Mutations in a minibinder against a Bacteroidales lysozyme

The target was a lysozyme from Bacteroidales, or possibly one domain of it.

Target sequence: MRWLLSLVALLTVLVGNASNTGRHRSSLMALDPFERACVLIRHYETLHTPAHWPTIAYGHVVKKGEKYQKRQYSHAEADRILRKDLSTLCAYYRSYGRDSLLLACLAYNVGSGRIRNSALLKKLRSGNRDIQKEYVSFCRYKGKTRKQLYRRRLMELALFFDG

Starting binder sequence: MSEDEIIKALEKILKSKKARKIFKKILKIADGDPDEMVKKLDKIADDDDDDDEEARYFFILIVRIISKIIFGRR

Predicted starting complex, target first:
């Protein structure tokens, strides 16, 4: 009991000190959510090489009509492509409000088509916040559940889902 | 999360030895370089047993609390 009250009091003070001013610099948790998402995507996608063509940069699949070339992209170039793609996806899910970034991160990996008409979206639209099972179910690749994808879904929930 | 939900979550964390261990690990790395922090978080998540649903629950809960309460509102 006393340790609980002390910890709650300490956390309250730390939240008050960190929330509006000199945040712990460079901390992942102190980044704006969009910046945090970029860090996470770079981690899981890594910088692709020409051998991965037509996938370039941090996992961008070149589409018909785009003028990207089969070459090595720099981290700076790949970051710009990532930010454009993520921004577009956030706008696509704008009507989901506070859940738009989570859905954008998911769609970046699995494509918006796989998310369309899903149990996940139905729950979110109805205000149902119990979506962990539905969200982590997006962990299949070529018909198999992938442990790495499951872990990625958990990380996305932890960093971007607010309750 | 409501204030009541946060308080209940903190109570659960403080009563669980496993959750306190996860909390300490995450708190130690929370003030580091963002790219390195992501790597370390991913390793903490990977170290948990796949069948340990409680550890996964606490991992998510602890990251949300540290992010929302300690380092910011977003």
């Amino acid at each position: 009991m006393r340790w609980l009250l002390s910890l709650v009091a300490l956390l309250t003070v730390l939240v008050g000190n960190a929330s509006n001013t000199g945040r712990h610099r460079s901390s992942l948790m102190a980044l704006d959510p969009f910046e945090r998402a970029c860090v996470l995507i770079r981690h899981y996608e890594t910088l692709h090489t020409p051998a991965h063509w037509p996938t370039i940069a941090y996992g961008h699949v070149v589409k018909k009509g785009e003028k990207y070339q089969k070459r090595q992209y720099s981290h700076a170039e790949a970051d710009r492509i990532l930010r454009k793609d993520l921004s577009t996806l956030c706008a696509y899910y704008r009507s989901y409000g506070r859940d738009s970034l989570l859905l954008a991160c998911l769609a970046y990996n699995v494509g918006s088509g796989r998310i369309r008409n899903s149990a996940l979206l139905k729950k979110l639209r109805s205000g149902n916040r119990d979506i962990q099972k539905e969200y982590v179910s997006f962990c299949r690749y070529k018909g198999k559940t992938r442990k790495q994808l499951y872990r990625r879904r958990l990380m996305e929930l932890a960093l971007f889902f607010d309750g | 999360m409501s204030e009541d939900e946060i308080i209940k979550a903190l109570e659960k964390i403080l009563k669980s030895k496993k959750a306190r261990k996860i909390f300490k690990k995450i708190l130690k790395i929370a003030d580091g370089d963002p790219d390195e922090m992501v790597k370390k978080l991913d390793k903490i998540a990977d170290d948990d047993d796949d069948d340990d649903e409680e550890a996964r629950y606490f991992f998510i809960l602890i990251v949300r609390i540290i992010s929302k309460i300690i380092f910011g509102r977003r």

All structures and changes in binding were computed, and none was measured.

Candidate 1 changed binder Asp42 to Leu in helix 3, and Arg56 to His and Phe59 to Leu in helix 4. Asp42 had hydrogen-bonded to target His43 and Tyr44 and paired with Arg151, Arg56 had touched target Tyr150 and Leu154, and Phe59 had met target Met155. The variant was predicted to bind far worse. It could not be placed reliably, but the loss of Asp42's polar bonds may have contributed.

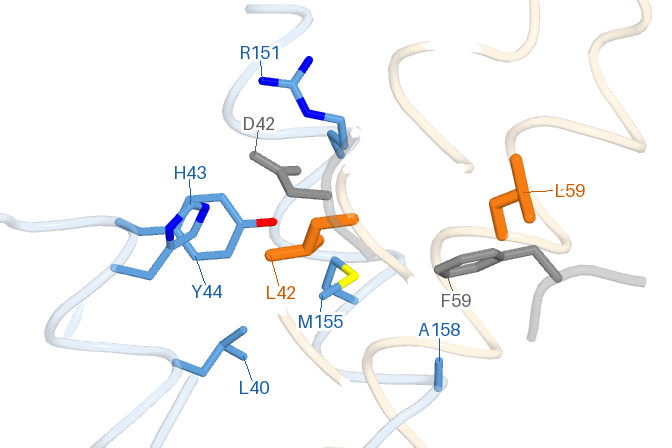
Asp42 to Leu and Phe59 to Leu overlaid on the parent pose, with old side chains gray, new ones orange and target residues, including His43, Arg151 and Met155, blue. Throughout, dashed lines are the polar contacts of just the one model drawn; the text counts only contacts that most of the models share.

Candidate 2 changed Leu41 to Val in helix 3, where the leucine had rested against target Met155. This mutation severely undermined the predicted interaction. The binding geometry was uncertain, but valine has a shorter reach and favors helices less, and either could have mattered.

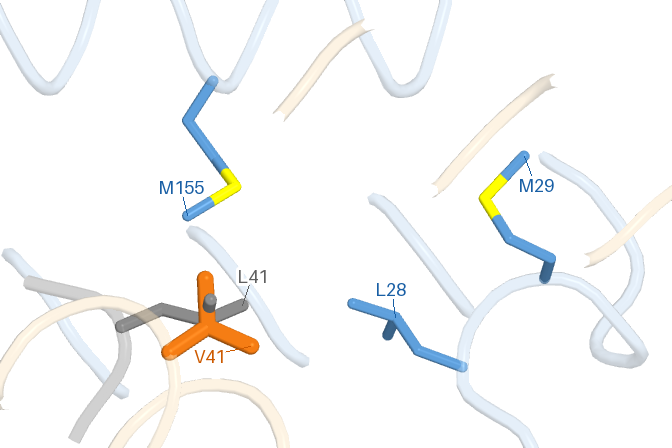
Leu41 to Val, with target Leu28, Met29 and Met155.

Candidate 3 combined Leu14 to Val in helix 1 with Arg64 to Trp and Phe71 to Ser in helix 4. On the target, Leu14 had touched Leu4 and Leu7, Arg64 had bonded to the Phe161 backbone, and Phe71 had lain against His24 and Met29. The predicted call was worse binding. No dependable structure emerged, though lost nonpolar surface and the missing arginine bond were plausible costs.

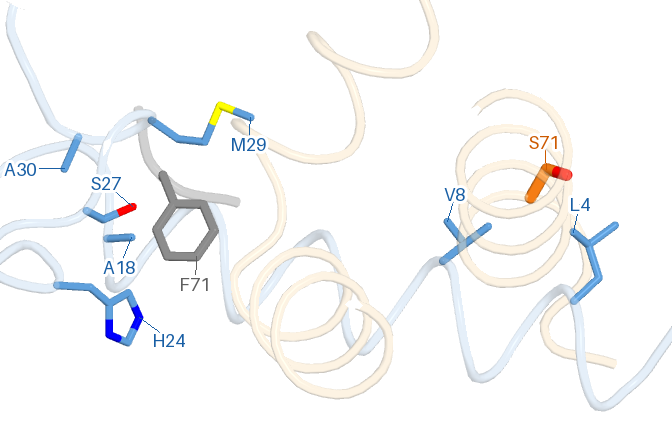
Phe71 to Ser overlaid on the parent pose, with target His24, Met29 and Ala30.

Candidate 4 carried Ala30 to Leu and Asp31 to Thr in the loop before helix 3, plus Lys68 to Tyr in helix 4. The Ala30 backbone had hydrogen-bonded to target Ser27 and Asp31 to target His24, while Lys68 had formed a salt bridge with target Asp162. The prediction flagged a large affinity loss. With the complex unresolved, the cause could have lain in the loop, the removed charge or both.

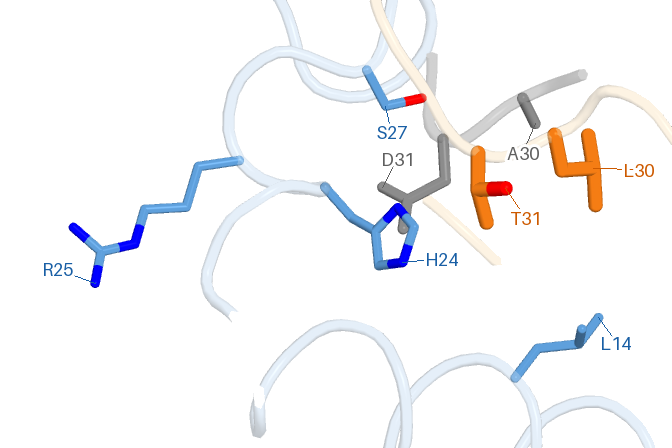
Ala30 to Leu and Asp31 to Thr, with target His24, Arg25 and Ser27.

Candidate 5 changed Asp42 to Glu, lengthening the helix 3 acid that had engaged target His43, Tyr44 and Arg151. No change in binding was predicted, and the parent sequence stayed. Glutamate kept the hydrogen bonds to His43 and Tyr44, although the Arg151 salt bridge and some packing elsewhere disappeared. This suggested that the salt bridge was dispensable here.

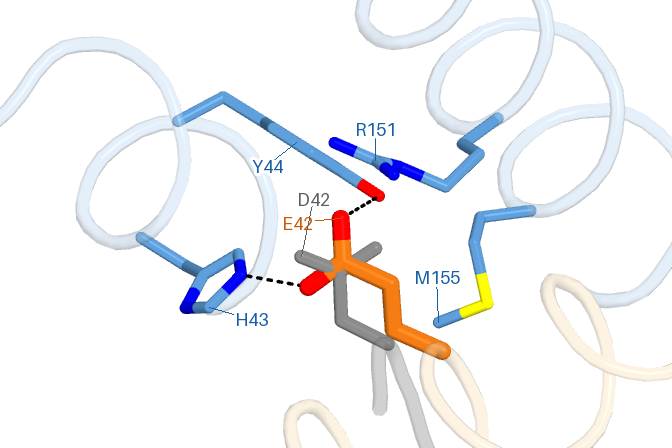
Asp42 to Glu, with target His43, Tyr44 and Arg151.

Candidate 6 changed Met37 to Phe in helix 3, where the methionine had nestled against target Leu28 and Met29. The predicted strength of binding shrank sharply. The new contacts could not be established, but a rigid ring may not have fitted where a flexible chain had.

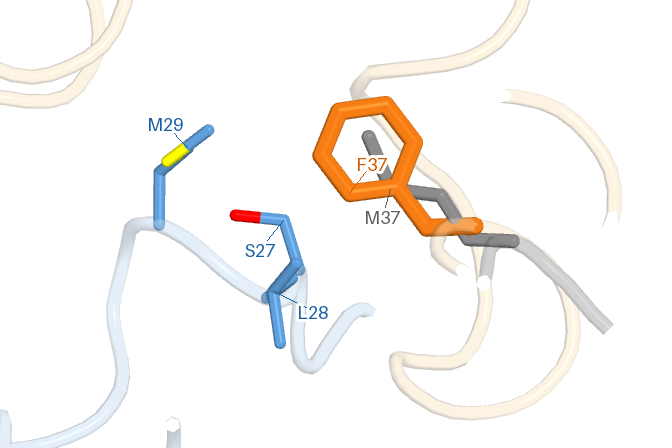
Met37 to Phe, with target Ser27, Leu28 and Met29.

Candidate 7 changed Asp33 to Leu, at a loop position that had only grazed target Ser26. The variant was expected to bind far worse. It had no trustworthy placement, and so faint a contact did not explain the loss. An aspartate just before a helix often caps it, so the mutation may have unsettled helix 3.

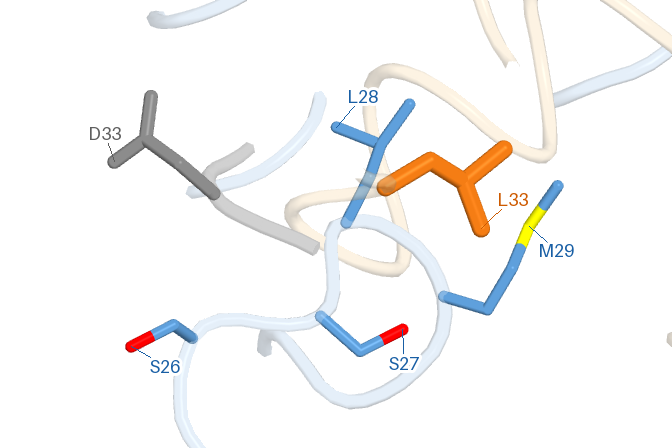
Asp33 to Leu overlaid on the parent pose, with target Ser26, Ser27 and Leu28.

Candidate 8 combined Lys39 to Thr in helix 3 with Phe59 to Tyr and Arg64 to Asp in helix 4. The old residues had contacted target His43, Met155 and the Phe161 backbone, respectively. Together the mutations greatly weakened the modelled interaction. The pose was unclear; a hydroxyl in a nonpolar patch or an acid near target Asp162 might have been unfavorable.

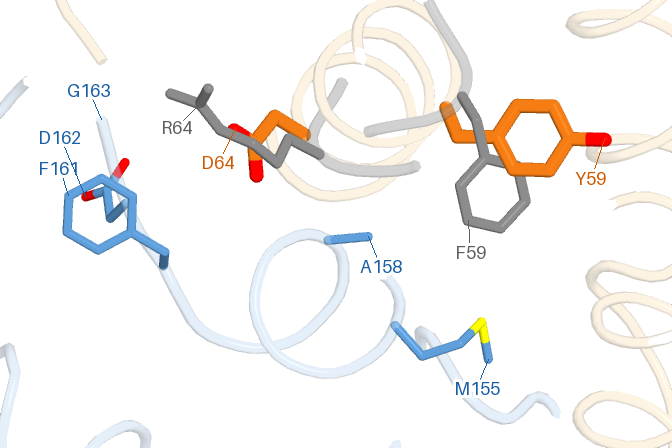
Arg64 to Asp and Phe59 to Tyr overlaid on the parent pose, with target Met155, Phe161 and Asp162.

Candidate 9 changed Glu11 to Asp in helix 1, Asp50 to Ser in the loop before helix 4, and Phe59 to His. Glu11 had touched target Leu4, Asp50 had paired with target Lys147, and Phe59 had leaned on target Met155. The computed call was far worse binding. No reliable complex showed why, though the mutations removed a charge partner and made a nonpolar contact more polar.

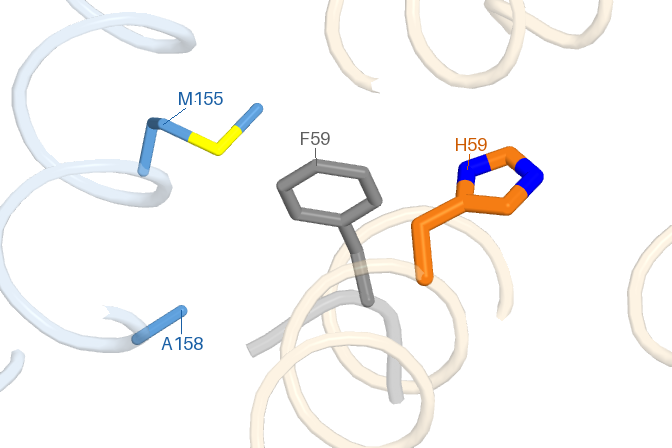
Phe59 to His, with target Met155 and Ala158.

Candidate 10 carried Lys39 to Arg and Asp42 to Glu in helix 3, with Asp50 to Tyr in the following loop. On the target, Lys39 had met His43, Asp42 had engaged His43, Tyr44 and Arg151, and Asp50 had paired with Lys147. The set was flagged for a predicted affinity loss, with no settled geometry. Since Glu42 alone had been tolerated, the other mutations or the combination were probably responsible.

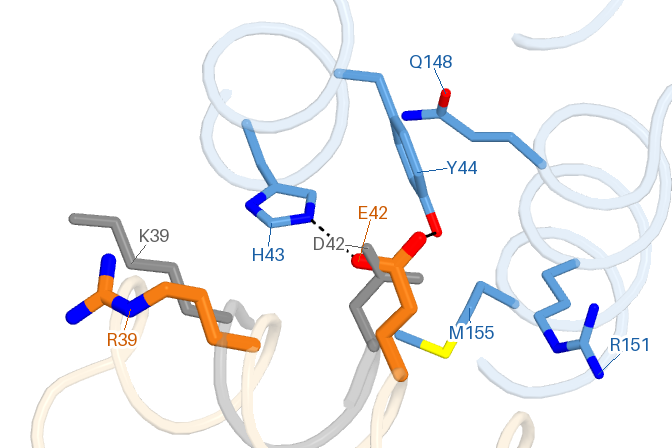
Asp42 to Glu and Lys39 to Arg, with target His43, Tyr44 and Arg151.

Candidate 11 changed Glu11 to Ile, Pro34 to Asp and Phe59 to Met. Pro34, at the start of helix 3, had sat among target Ser26, Ser27, Leu28, Leu31 and Val39, while Glu11 and Phe59 had touched target Leu4 and Met155, respectively. The prediction was a far worse binder. Its position was uncertain, but a charge in the proline's partly nonpolar niche was one possible cause.

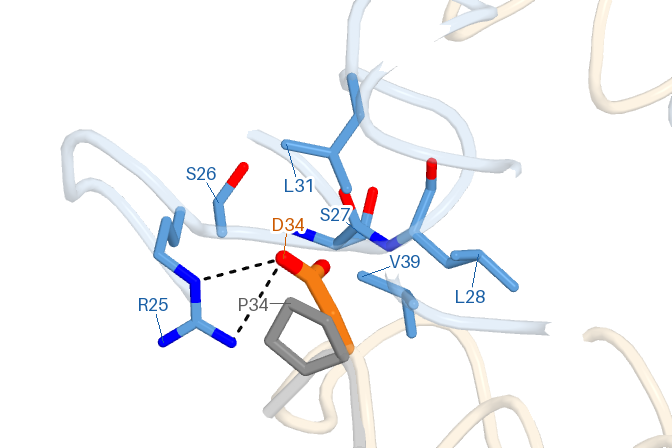
Pro34 to Asp, with target Ser26, Leu28, Leu31 and Val39.

Candidate 12 changed Arg56 to Trp in helix 4. The arginine had hydrogen-bonded to target Tyr150 and lain along it and Leu154. The predicted strength of binding grew greatly, and this became the parent sequence. Trp56 lay against target Leu154 and Met155, a nonpolar surface that probably suited a broad ring better than a charge. The binder also shifted, gaining contacts with target Trp3 and Ser6 and losing others with Leu4, Leu7 and Leu11, so the benefit may not have been wholly local.

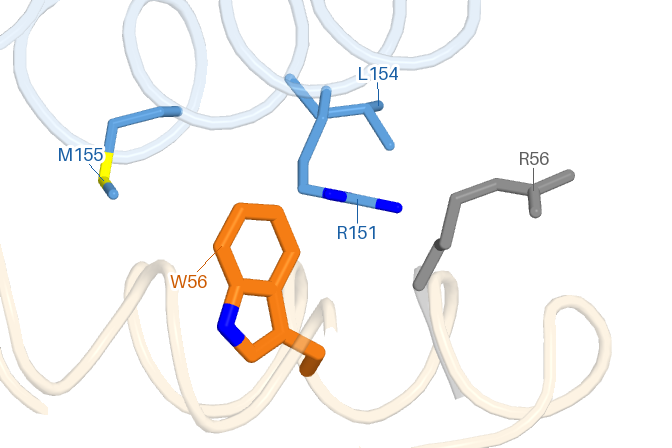
Arg56 to Trp, with the old binder overlaid on the new pose beside target Arg151, Leu154 and Met155.

Candidate 13 combined Ala30 to Met in the loop with Ala45 to Leu and Asp46 to Glu in helix 3. Ala30 had only skimmed target Val13, Asn17 and Ser27, while Ala45 had touched target Arg151 and Asp46 had formed a salt bridge with it. The variant was predicted to bind better, and all three mutations were kept. In a shifted pose, Leu45 reached target Arg151, Leu154 and Met155, and Met30 stayed peripheral. Glu46 still touched Arg151, but the salt bridge now came from binder Asp42. Extra packing by Leu45 was a likely contributor, though it was never tested alone.

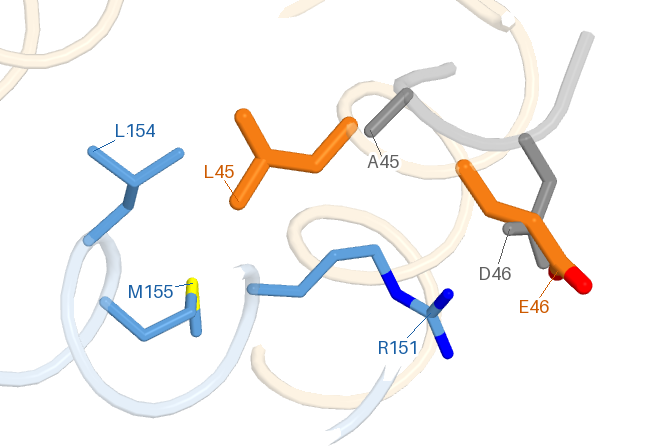
Ala45 to Leu and Asp46 to Glu, with target Arg151, Leu154 and Met155.

Candidate 14 changed Leu27 to Trp in helix 2 and Asp31 to Thr in the next loop. Leu27 had brushed target Leu14 and Asn17, and Asp31 by then had no lasting target contact. The mutations undermined the predicted interaction and were dropped. Trp27 found no stable partner, and Thr31 only grazed target Ser26. The binder moved, rearranging its helix 1 contacts and separating Pro34 from target Val39 and Asp35 from target Arg42, which may explain the loss.

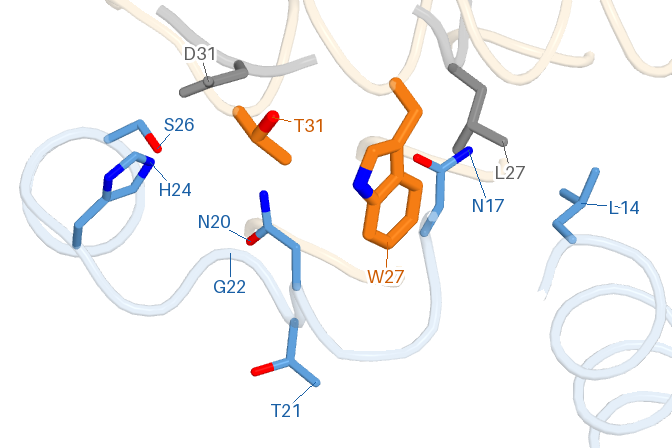
Leu27 to Trp and Asp31 to Thr, with target Leu14, Asn17 and Ser26.

Candidate 15 changed Arg73 to Ala in the binder's tail, which had made only glancing contact there with target Arg36. The predicted call was no difference, and the arginine stayed. Ala73 lightly brushed target Met29 and Arg36, consistent with a position that contributed little.

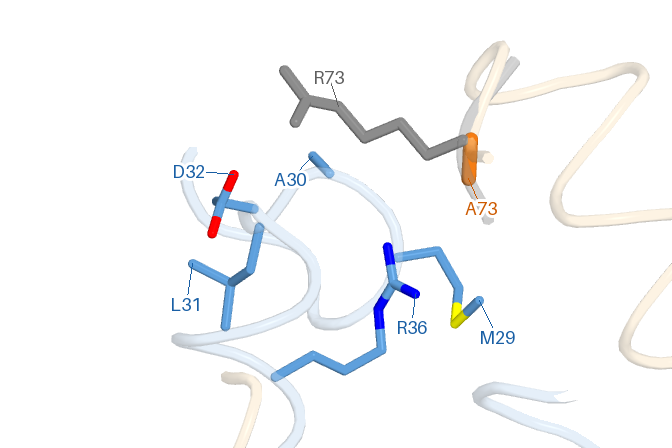
Arg73 to Ala, with target Met29, Asp32 and Arg36.

Candidate 16 changed Val38 to Met in helix 3 and Ser67 to Ile in helix 4. Val38 had sat against target Leu28, Val39, Leu40 and His43, whereas Ser67 had scarcely reached target Met29. The prediction flagged an affinity gain, and both mutations entered the parent sequence. Met38 kept the valine's contacts and extended to target Met155 and Leu159, while Ile67 met target Met29, Arg36 and Leu159. Binder Asp50 also regained its salt bridge with target Lys147. Fuller coverage of the nonpolar surface probably helped, though the two mutations' shares were unknown.

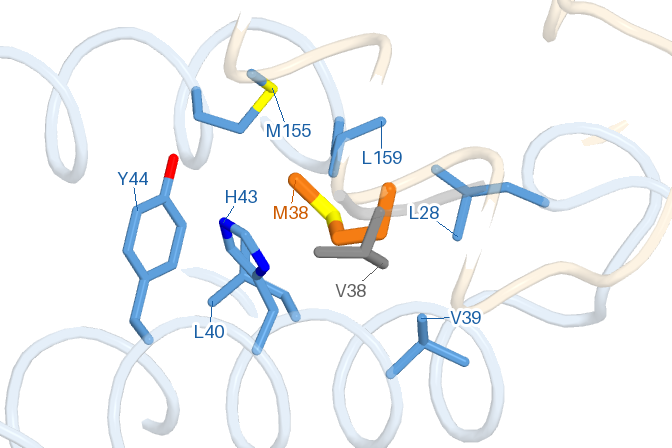
Val38 to Met, with target Leu28, Leu40, His43, Met155 and Leu159.

Candidate 17 changed Lys28 to Glu in helix 2 and Lys40 to Ala in helix 3. Neither lysine had consistently touched the target. No change in binding was predicted, and the mutations were not kept. The new residues also lacked steady partners, which probably explained the indifference to their charge.

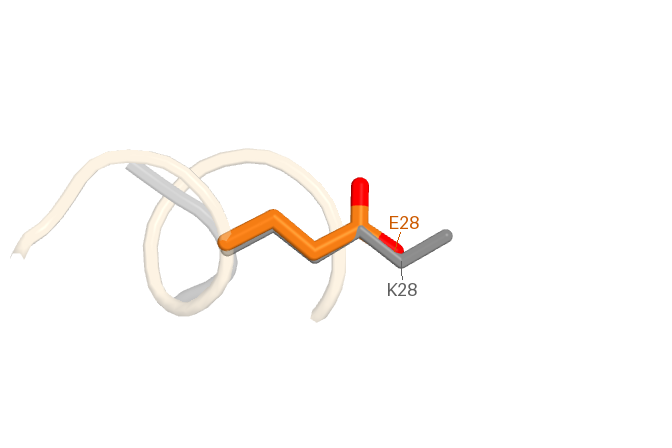
Lys28 to Glu, with no target residue close enough to be drawn.

Candidate 18 changed Asp35 to Tyr and Asp42 to Phe in helix 3. Asp35 had paired with target Arg42, and Asp42 had bonded to target His43, Tyr44 and Arg151. The predicted strength of binding fell steeply. Tyr35 lay against target Leu31 and Val39, and Phe42 against target Val39, Leu40, His43 and Met155. As the pose shifted, binder Met38 lost target Leu40 and His43, and binder Met37 lost target Met29. The rings apparently sacrificed polar bonds while displacing packing that already existed.

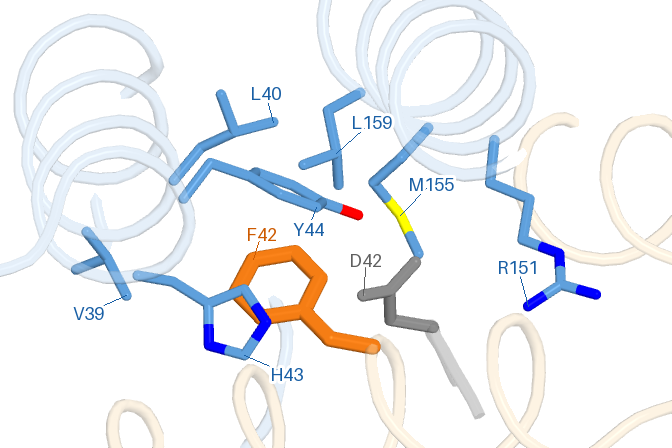
Asp42 to Phe, with target Leu40, His43, Tyr44, Arg151 and Met155.

The best design overall was candidate 16, which was predicted to bind far better than the start and had a confidently modelled interface. It carried Ala30 to Met, Val38 to Met, Ala45 to Leu, Asp46 to Glu, Arg56 to Trp and Ser67 to Ile.

Final binder sequence: MSEDEIIKALEKILKSKKARKIFKKILKIMDGDPDEMMKKLDKILEDDDDDDEEAWYFFILIVRIIIKIIFGRR

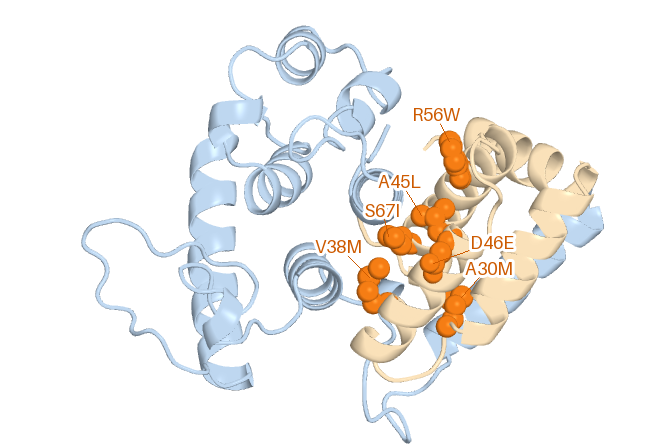
The whole final complex, with the target pale blue, the binder pale orange and side chains that differ from the start as orange spheres.

The predictions favored a binder whose helices 3 and 4 covered the nonpolar surface around target Leu28, Met29, Leu154, Met155, Ala158 and Leu159. The clearest preference was for a large aromatic side chain, tryptophan, at binder position 56. Larger nonpolar residues at 38, 45 and 67 were also favored, though only within groups of mutations. They joined a core of binder Pro34, flexible Met37, Leu41 and Phe59. Beside that core, the predictions favored an acid at binder position 42 facing target His43 and Tyr44, and the best design held salt bridges from Asp35, Asp50 and Lys68 to target Arg42, Lys147 and Asp162, respectively.

Added hydrophobicity was not favored everywhere. The predictions argued directly against phenylalanine at binder position 37 and leucine at 33, as well as the shorter valine at 41. With less certainty, because other mutations came along, they also argued against replacing Phe59, putting a charge at 34 or exchanging the acid at 42 for a nonpolar side chain.